Side-chain changes in a minibinder designed against a bacterial VOC family protein

Target sequence: MKNYDNYFLPVDNMEEAKRYYEEILGLKKKFDFSDKGMVAYNIGNEEPAIILKDKNKFENLKPTIWFEVEDVAIFYKEMLNNDIKFLSEPFKIGTGNAVEFEDPFGNRLGVTDYIK

Starting binder sequence: QREEEQEELIEFMEKLQNEAYLALLEAYQNGEDLREVFEKIKEQMMDELFEQFPEEVNEDGFFNSLSRMIDQLSEMVNELEKEQEEEEEEKQ

Predicted structure:
């Protein structure tokens, strides 16, 4: 694994969550798509963001930590024989490839690459 | 022809990024408020993506991609704003 990517957190009430993250925690918005159920917050000057997802607009949300890897397809093939429960086969995203899995303890994780 | 649907998503996002890049350059040339234009561009990009790829916008991985594109555009905005400020200072 090379680095962190984004952190996704489900929220029950987007307006209350925005007030907490902006006013109590003092974070600055990276983008605001609240009408579509998502808001992102910058963490200092780093590229990874905390992205809030509205539980009223998306189904089956869990807190999810994403990492950047060199090659998602290679990661997937190497980890199939380890205690990794993939939620799907790797799929393309606009900048590369992605796949989600759960660790043996029930935590949701994801890996992306940026191979074009 | 393999993975044609995924290739369509990648091509569409590249098209949106290129359109955003050109819109920011035009705003710079016209002396517009780049931060205001950038906010409108982000909103427009999201609206088009929701319209064209409504199922893909449910995926976390898609937003990793979108967030990366926003970072690239933000770097451009930062550089163009710096040039605007330098030009205004030179006139004084």
């Amino acid at each position: 694994m090379k680095n962190y990517d984004n952190y996704f957190l489900p929220v029950d009430n987007m307006e209350e969550a925005k007030r907490y993250y902006e006013e109590i925690l003092g974070l600055k918005k990276k983008f605001d798509f609240s009408d579509k159920g998502m808001v992102a917050y910058n963490i200092g000057n780093e590229e990874p963001a905390i992205i809030l997802k509205d539980k009223n607009k998306f189904e089956n949300l869990k807190p999810t930590i994403w990492f950047e890897v060199e090659d998602v397809a290679i990661f997937y093939k190497e980890m199939l024989n380890n205690d990794i429960k993939f939620l799907s086969e790797p799929f393309k995203i606009g900048t590369g490839n992605a796949v989600e899995f759960e660790d043996p303890f029930g935590n949701r994780l994801g890996v992306t690459d940026y191979i074009k | 022809q393999r993975e044609e649907e995924q290739e369509e998503l990648i091509e569409f996002m590249e098209k949106l990024q290129n359109e955003a890049y050109l819109a920011l350059l035009e705003a710079y040339q016209n002396g517009e408020d780049l931060r205001e234009v950038f906010e409108k561009i982000k909103e427009q990009m999201m609206d088009e993506l929701f319209e064209q790829f409504p199922e893909e916008v449910n995926e976390d991985g898609f937003f990793n991609s979108l967030s990366r594109m926003i970072d690239q555009l933000s770097e451009m905005v930062n550089e163009l704003e710096k040039e605007q400020e330098e030009e205004e200072e030179e006139k004084q």

All structures and outcomes described here are computational predictions, not laboratory measurements.

1. Where M46L is made in the starting binder, predicted affinity falls. Met46, in binder helix 2, rests against target Phe33, whereas the leucine candidate cannot be placed reliably on the target. Both side chains are hydrophobic, and the original contact does not explain the loss.

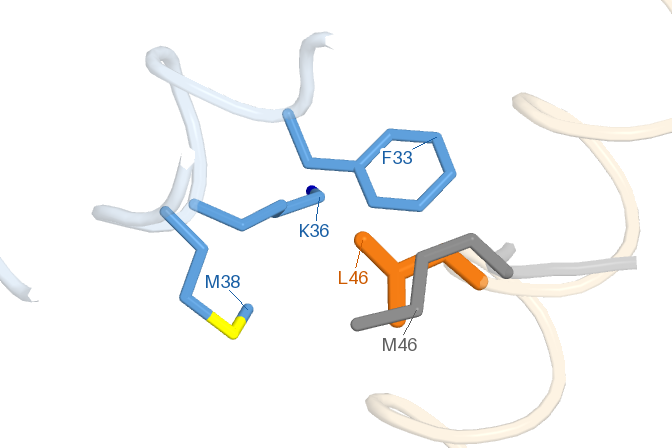
M46L near target Phe33, Lys36 and Met38, with the old side chain gray, the new one orange and target residues blue. Dashes in these pictures mark polar contacts in a single prediction; only those that persist from model to model count as bonds in the text.

2. The predicted effect of D60L on affinity is strongly detrimental. Asp60, in binder helix 4, lies against target Phe8 and Trp66 and forms a salt bridge with target Lys53, close to target Glu100. The candidate has no dependable binding orientation. A bulky, nonpolar side chain may fit poorly between these charged groups.

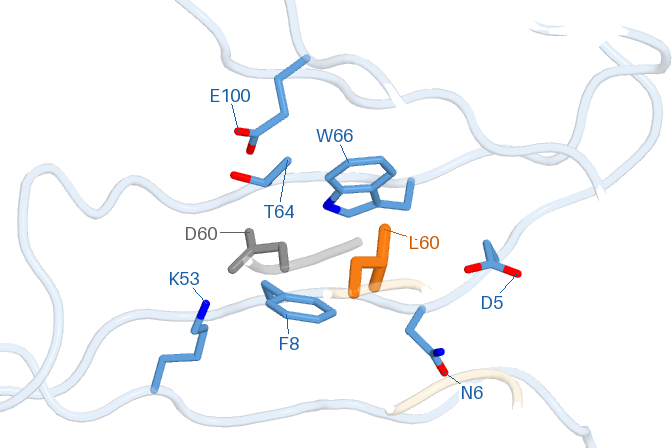
D60L with target Phe8, Lys53, Trp66 and Glu100.

3. Modeling suggests that S65K, R68S, M69I and D71L together loosen binding greatly. In binder helix 4, Ser65 hydrogen-bonds to target Gly94 and Thr95, Arg68 pairs with target Glu68, Asp71 pairs with target Lys30, and Met69 has no consistent partner. Several polar interactions are disturbed at once, and the resulting complex is too uncertain to implicate any one change.

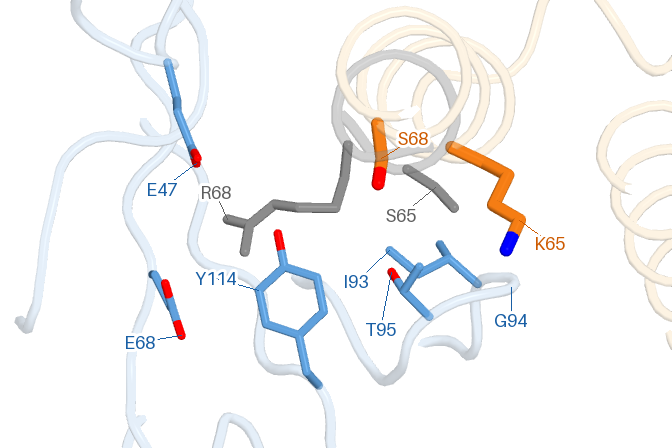
S65K and R68S with target Glu68, Gly94, Thr95 and Tyr114.

4. The candidate carrying E7R, M46Y and G61F is predicted to bind far more weakly. Binder Glu7 only grazes target Lys92, Met46 meets target Phe33, and Gly61 lies just within reach of target Trp66, Ile93 and Ala98. No credible arrangement emerges for the candidate. A ring replacing glycine could crowd the interface, but that change is not tested alone.

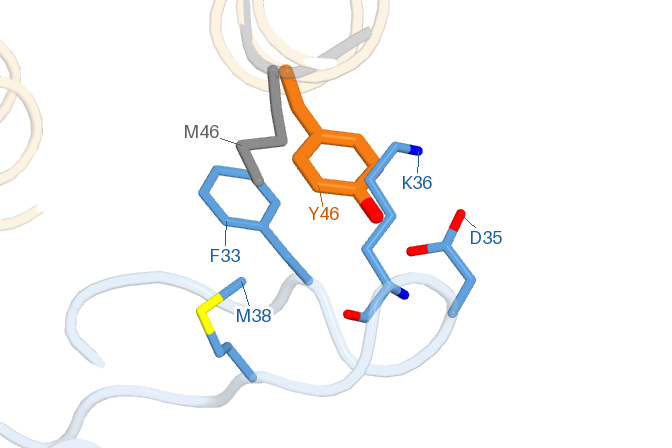
M46Y, overlaid on the parent complex, with target Phe33, Lys36 and Met38.

5. Computed against the parent sequence, Q6R, M13L, V57F and F63L together improve binding. Phe57, in binder helix 3, packs against target Met38 and Phe58, which valine only brushed. Binder Leu63 keeps target Phe8 and Met38 and adds Phe31 and Ile51. In binder helix 1, position 6 trades target Lys92 for Phe91, while position 13 stays peripheral. Fuller hydrophobic packing is a plausible cause, and all four changes enter the parent sequence.

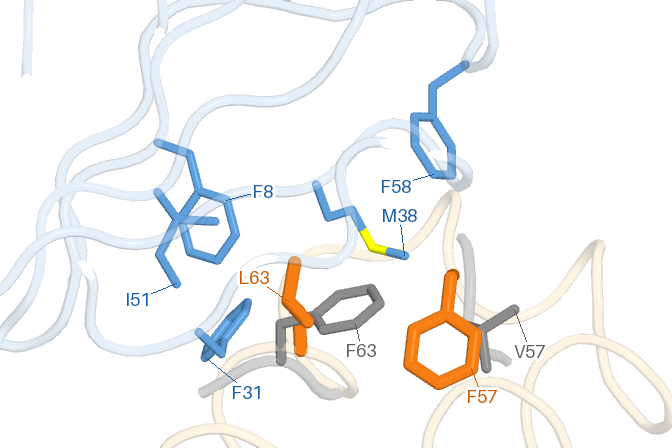
F63L and V57F with target Phe8, Phe31, Met38, Ile51 and Phe58.

6. The N64T candidate shows neither gain nor loss in predicted binding. Asn64, in binder helix 4, hydrogen-bonds to target Asn6 and sits against target Phe8, while threonine only skims both. The hydrogen bond appears dispensable when the replacement is small and polar. The parent sequence keeps asparagine.

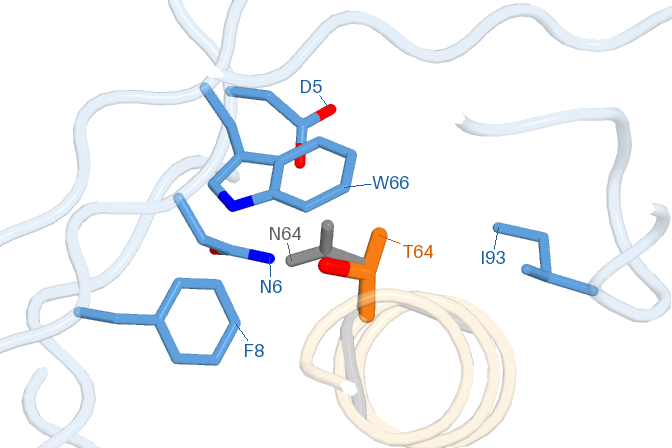
N64T with target Asp5, Asn6, Phe8 and Ile93.

7. With F50I, N64D and E75D, the binder's predicted affinity slips. Ile50, in binder helix 2, retains target Lys36 but loses the phenylalanine's contact with Met38. Binder Asp64 still bonds to target Asn6 but brings a negative charge beside target Asp5, and binder position 75 remains acidic near target Glu47. Reduced packing and added repulsion could both contribute.

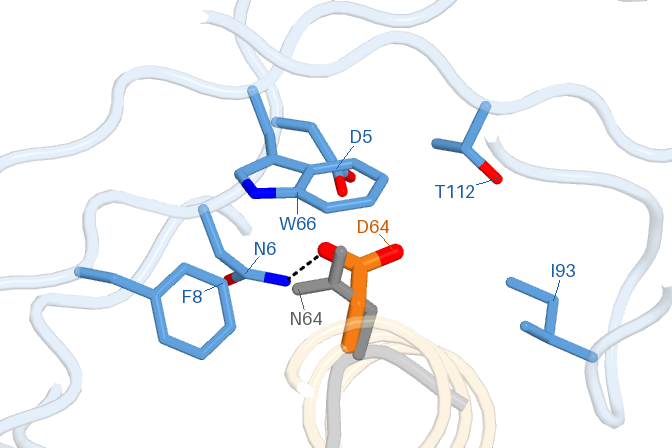
N64D with target Asp5, Asn6 and Phe8.

8. The expected effect of K42R, F62S and L63F on affinity is severely detrimental. In the parent sequence, binder Lys42 bonds to the backbone of target Lys30, Phe62 covers target Phe91 and Ile93, and Leu63 occupies the hydrophobic patch around target Phe8. The candidate's placement is unresolved. It gives up a ring at 62 and restores the bulkier starting residue at 63, but the individual effects cannot be separated.

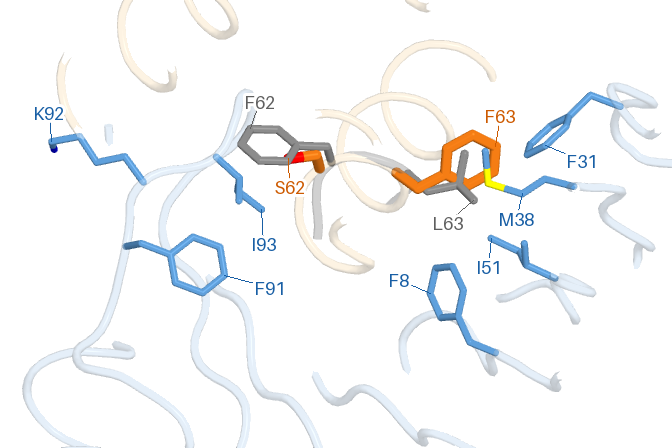
L63F and F62S with target Phe8, Phe31, Met38, Phe91 and Ile93.

9. The modeled complex suggests that R68A leaves binding essentially unchanged. Binder Arg68 lies along target Thr95 and Tyr114, whereas alanine hardly reaches Thr95. Binder Asp60 meanwhile gains a hydrogen bond to target Trp66. The long side chain seems to contribute little here, although it stays in the parent sequence.

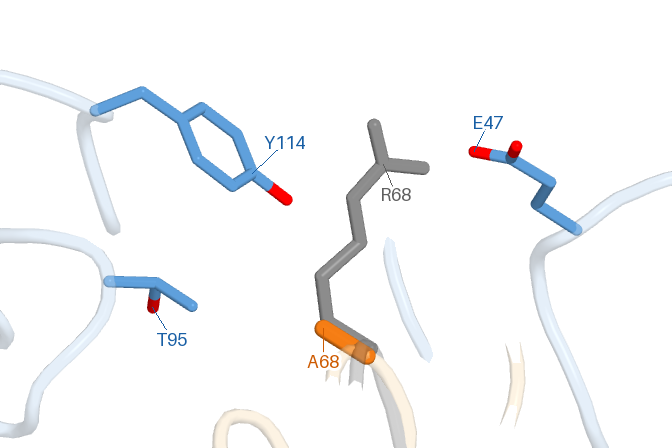
R68A with target Glu47, Thr95 and Tyr114.

10. Evaluation of D60G predicts no appreciable difference in binding. Glycine gives up the binder's salt bridge to target Lys53 and its packing on target Phe8 and Trp66, but also removes a negative charge near target Glu100. These effects may cancel. The cost of D60L therefore more likely reflects leucine itself than the missing salt bridge. Asp60 is retained.

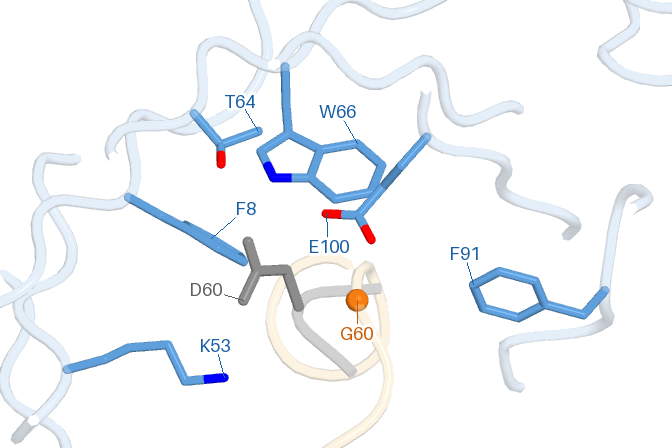
D60G with target Phe8, Lys53, Trp66 and Glu100.

11. Computed binding for L13F, E43D, F50L and L66I is level with that of the parent sequence. Binder Phe13 reaches target Gly94, while Leu50 keeps target Lys36 and loses Met38. Binder Asp43 makes only glancing contact with target Asp32 and Phe33, and Ile66 has no regular partner. Helix 1 exchanges some contacts for others, so small gains and losses may balance. None of these changes is carried forward.

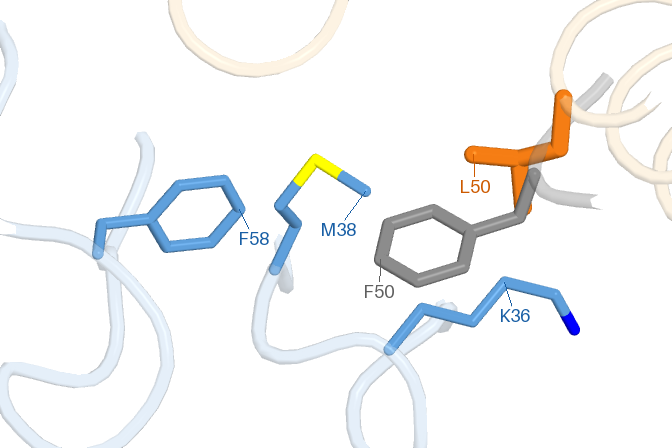
F50L with target Lys36, Met38 and Phe58.

12. The E43Q candidate is predicted to bind the target better. Glu43, in binder helix 2, scarcely meets target Phe33, whereas glutamine packs against it. A neutral amide may settle more readily on a ring flanked by the target's acidic Asp32 and Asp35. The gain comes even though binder Phe62 loses target Phe91 and Ile93. Gln43 joins the parent sequence.

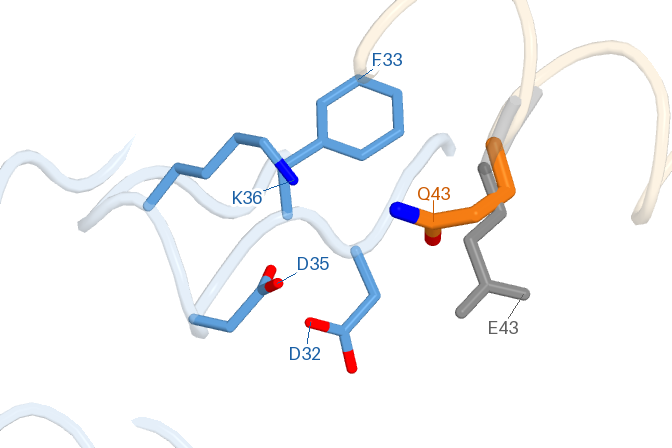
E43Q with target Asp32, Phe33, Asp35 and Lys36.

13. Where F50I is made alone, predicted affinity declines. Binder position 50 again keeps target Lys36 and loses Met38, so this change may account for some of the loss in candidate 7. Leucine also gave up Met38, without a net penalty in candidate 11, which suggests that isoleucine's shape matters too. Branching next to the backbone is generally less favorable in a helix.

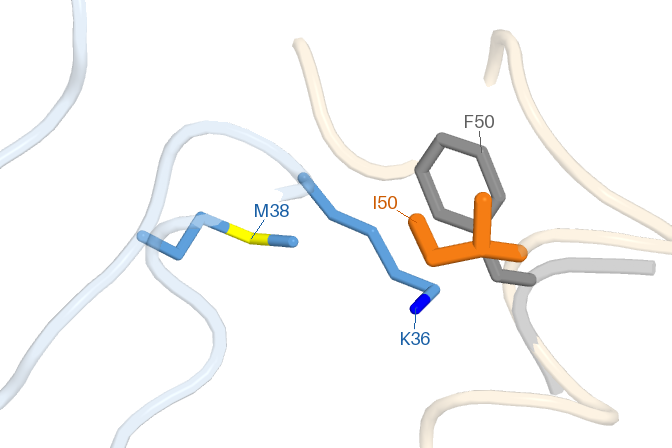
F50I with target Lys36 and Met38.

14. The modeled effect of F50Y, D60N and D71G on affinity is beneficial. Binder Tyr50 packs against target Phe33 and Lys36, leaving Met38. Binder Asn60 preserves the contacts with target Phe8 and Trp66 and hydrogen-bonds to Lys53, with no charge to oppose Glu100. Binder Gly71 forfeits a salt bridge to target Lys30 but removes an acid beside Glu47. Relief of repulsion may help, though no single change can be credited. All three pass into the parent sequence.

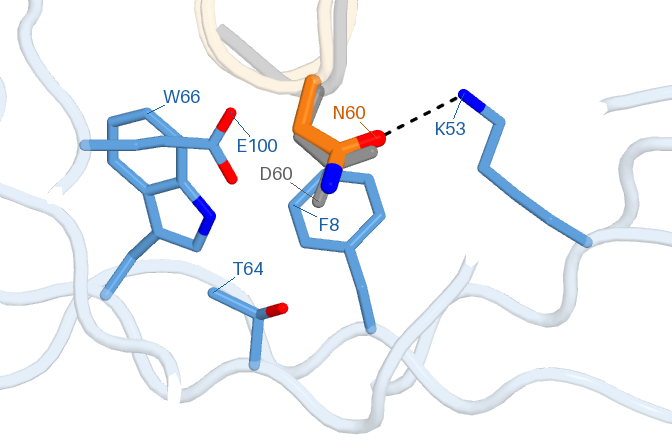
D60N with target Phe8, Lys53, Trp66 and Glu100.

15. Modeling indicates that M46L, in the current parent sequence, does not alter binding. Leucine contacts target Phe31 and Phe33 just as methionine does. The same change was unfavorable in the starting binder, so its cost evidently depends on the surrounding interface, which may now be better supported. Met46 stays.

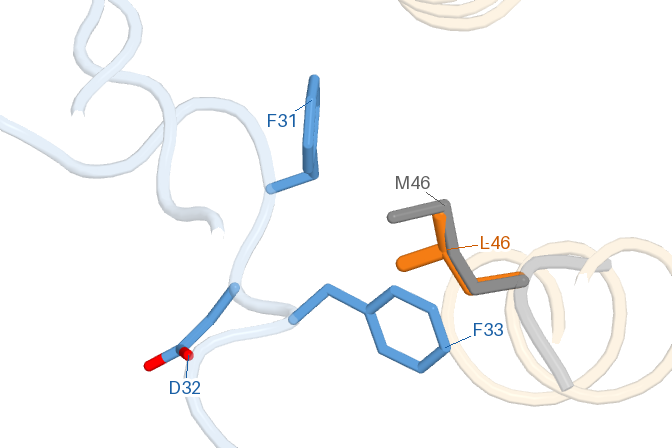
M46L with target Phe31, Asp32 and Phe33.

16. The candidate with K42W, F57Y and N64F is predicted to bind much more weakly. Tryptophan cannot reproduce the bond from binder Lys42's amine to the target Lys30 backbone, and Tyr57 adds a hydroxyl to a ring that rested on target Met38. Binder Phe64 replaces an amide bonded to target Asn6 and Thr112. Each change adds bulk, but with no trustworthy complex, crowding remains conjecture.

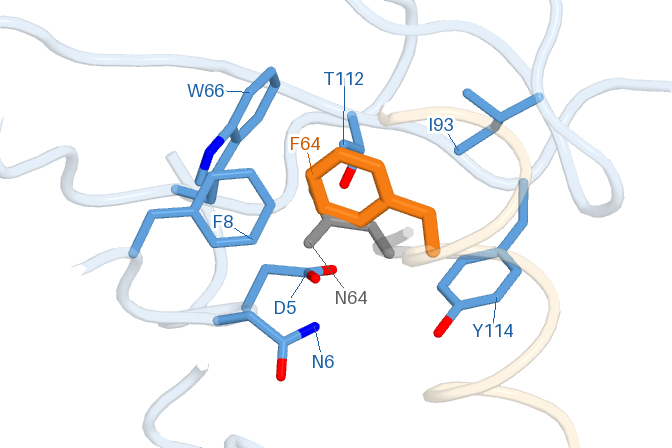
N64F with target Asp5, Asn6, Phe8 and Thr112.

17. Relative to the parent sequence, R6V, M46I and N64L give a negative computed outcome for binding. Binder Val6 loses arginine's packing on target Phe91 and its bond to the Lys92 backbone, while Ile46 keeps target Phe31 and Phe33. Binder Leu64 trades hydrogen bonds to target Asn6 and Thr112 for packing on Trp66 and Ile93. The binder also shifts on the target, and the new nonpolar contacts apparently do not compensate.

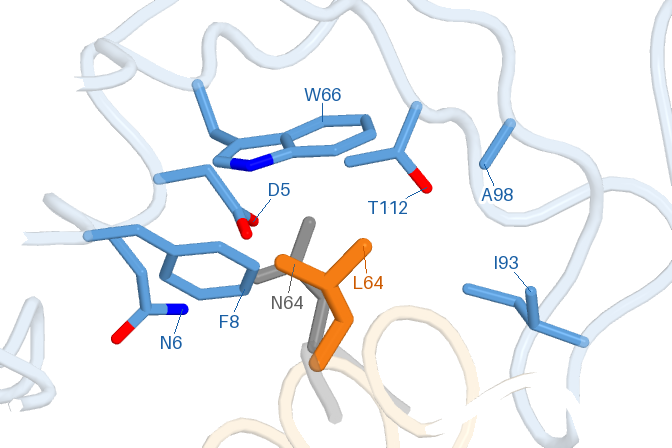
N64L with target Asn6, Phe8, Trp66, Ile93 and Thr112.

18. The I10A candidate gains in predicted binding. Ile10, in binder helix 1, contacts target Lys92 and Gly94, and alanine keeps only Gly94. However, binder Arg6 now packs against target Lys92, and binder Leu9 reaches target Gly94. The smaller side chain may let the helix seat more snugly against this loop. Ala10 is adopted into the parent sequence.

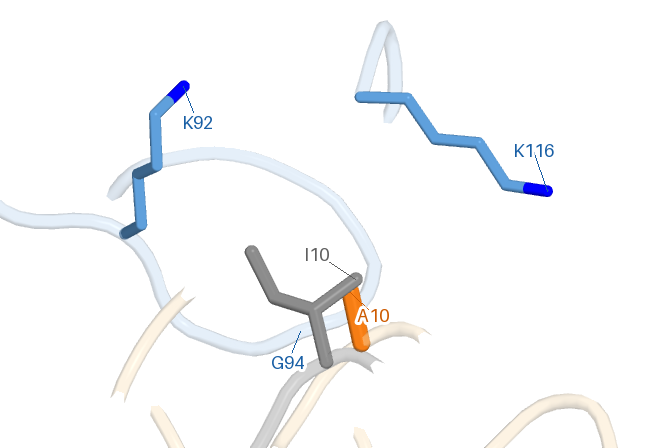
I10A with target Lys92 and Gly94.

19. Where L63W is made, predicted affinity drops sharply. Binder Leu63 fits among target Phe8, Met38, Ile51 and Lys53. Tryptophan keeps Phe8 and Met38 but exchanges the others for Phe31 and Phe33, and binder Arg6 and Leu9 lose their hold on target Lys92 and Gly94. The indole is probably too large for this site and disturbs the seating of helix 1. Leucine is retained.

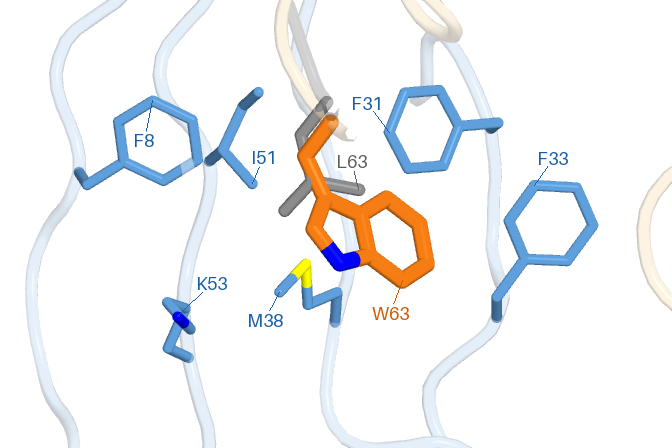
L63W with target Phe8, Phe31, Phe33, Met38, Ile51 and Lys53.

The best design is candidate 18, which carries Q6R, I10A, M13L, E43Q, F50Y, V57F, D60N, F63L and D71G. It is predicted to bind far better than the starting binder, and its interface is modeled with confidence.

Final binder sequence: QREEEREELAEFLEKLQNEAYLALLEAYQNGEDLREVFEKIKQQMMDELYEQFPEEFNENGFLNSLSRMIGQLSEMVNELEKEQEEEEEEKQ

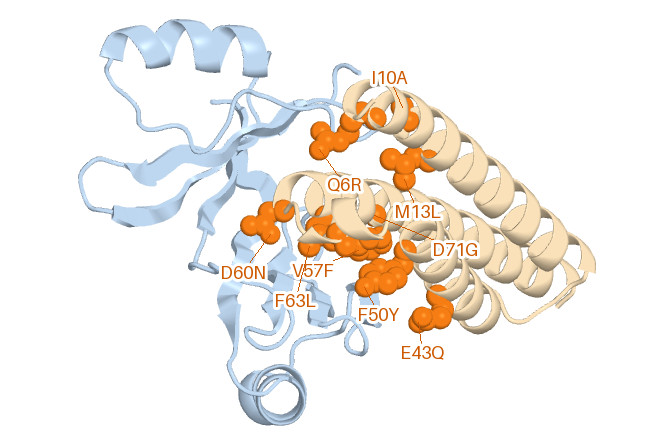
The final complex, with the target pale blue, the binder pale orange and side chains that differ from the start as orange spheres.

The predictions favor well-fitted hydrophobic coverage of the target's strands at Phe8, Phe31, Phe33, Met38 and Ile51. The binder supplies it with a medium-sized leucine at 63, aromatic rings at 50 and 57, methionine or leucine at 46, and Ile70. Against the target loop from Phe91 to Thr95, the favored arrangement is a small residue at binder position 10, with Arg6 and Ser65 providing hydrogen bonds.

Near the target's acidic residues, the predictions lean toward neutral polar side chains: glutamine at binder position 43, asparagine at 60 between target Lys53 and Glu100, and asparagine or threonine at 64 beside target Asp5 and Asn6. The evidence for Asn60, as for Arg6, Tyr50, Phe57 and Leu63, rests partly on combined changes. Salt bridges from binder positions 60 and 71 appear dispensable, as does the long side chain at 68. The clearest changes to avoid are leucine at 60, tryptophan at 63 and isoleucine at 50, while large nonpolar residues at 64 are disfavored only in combination with other changes.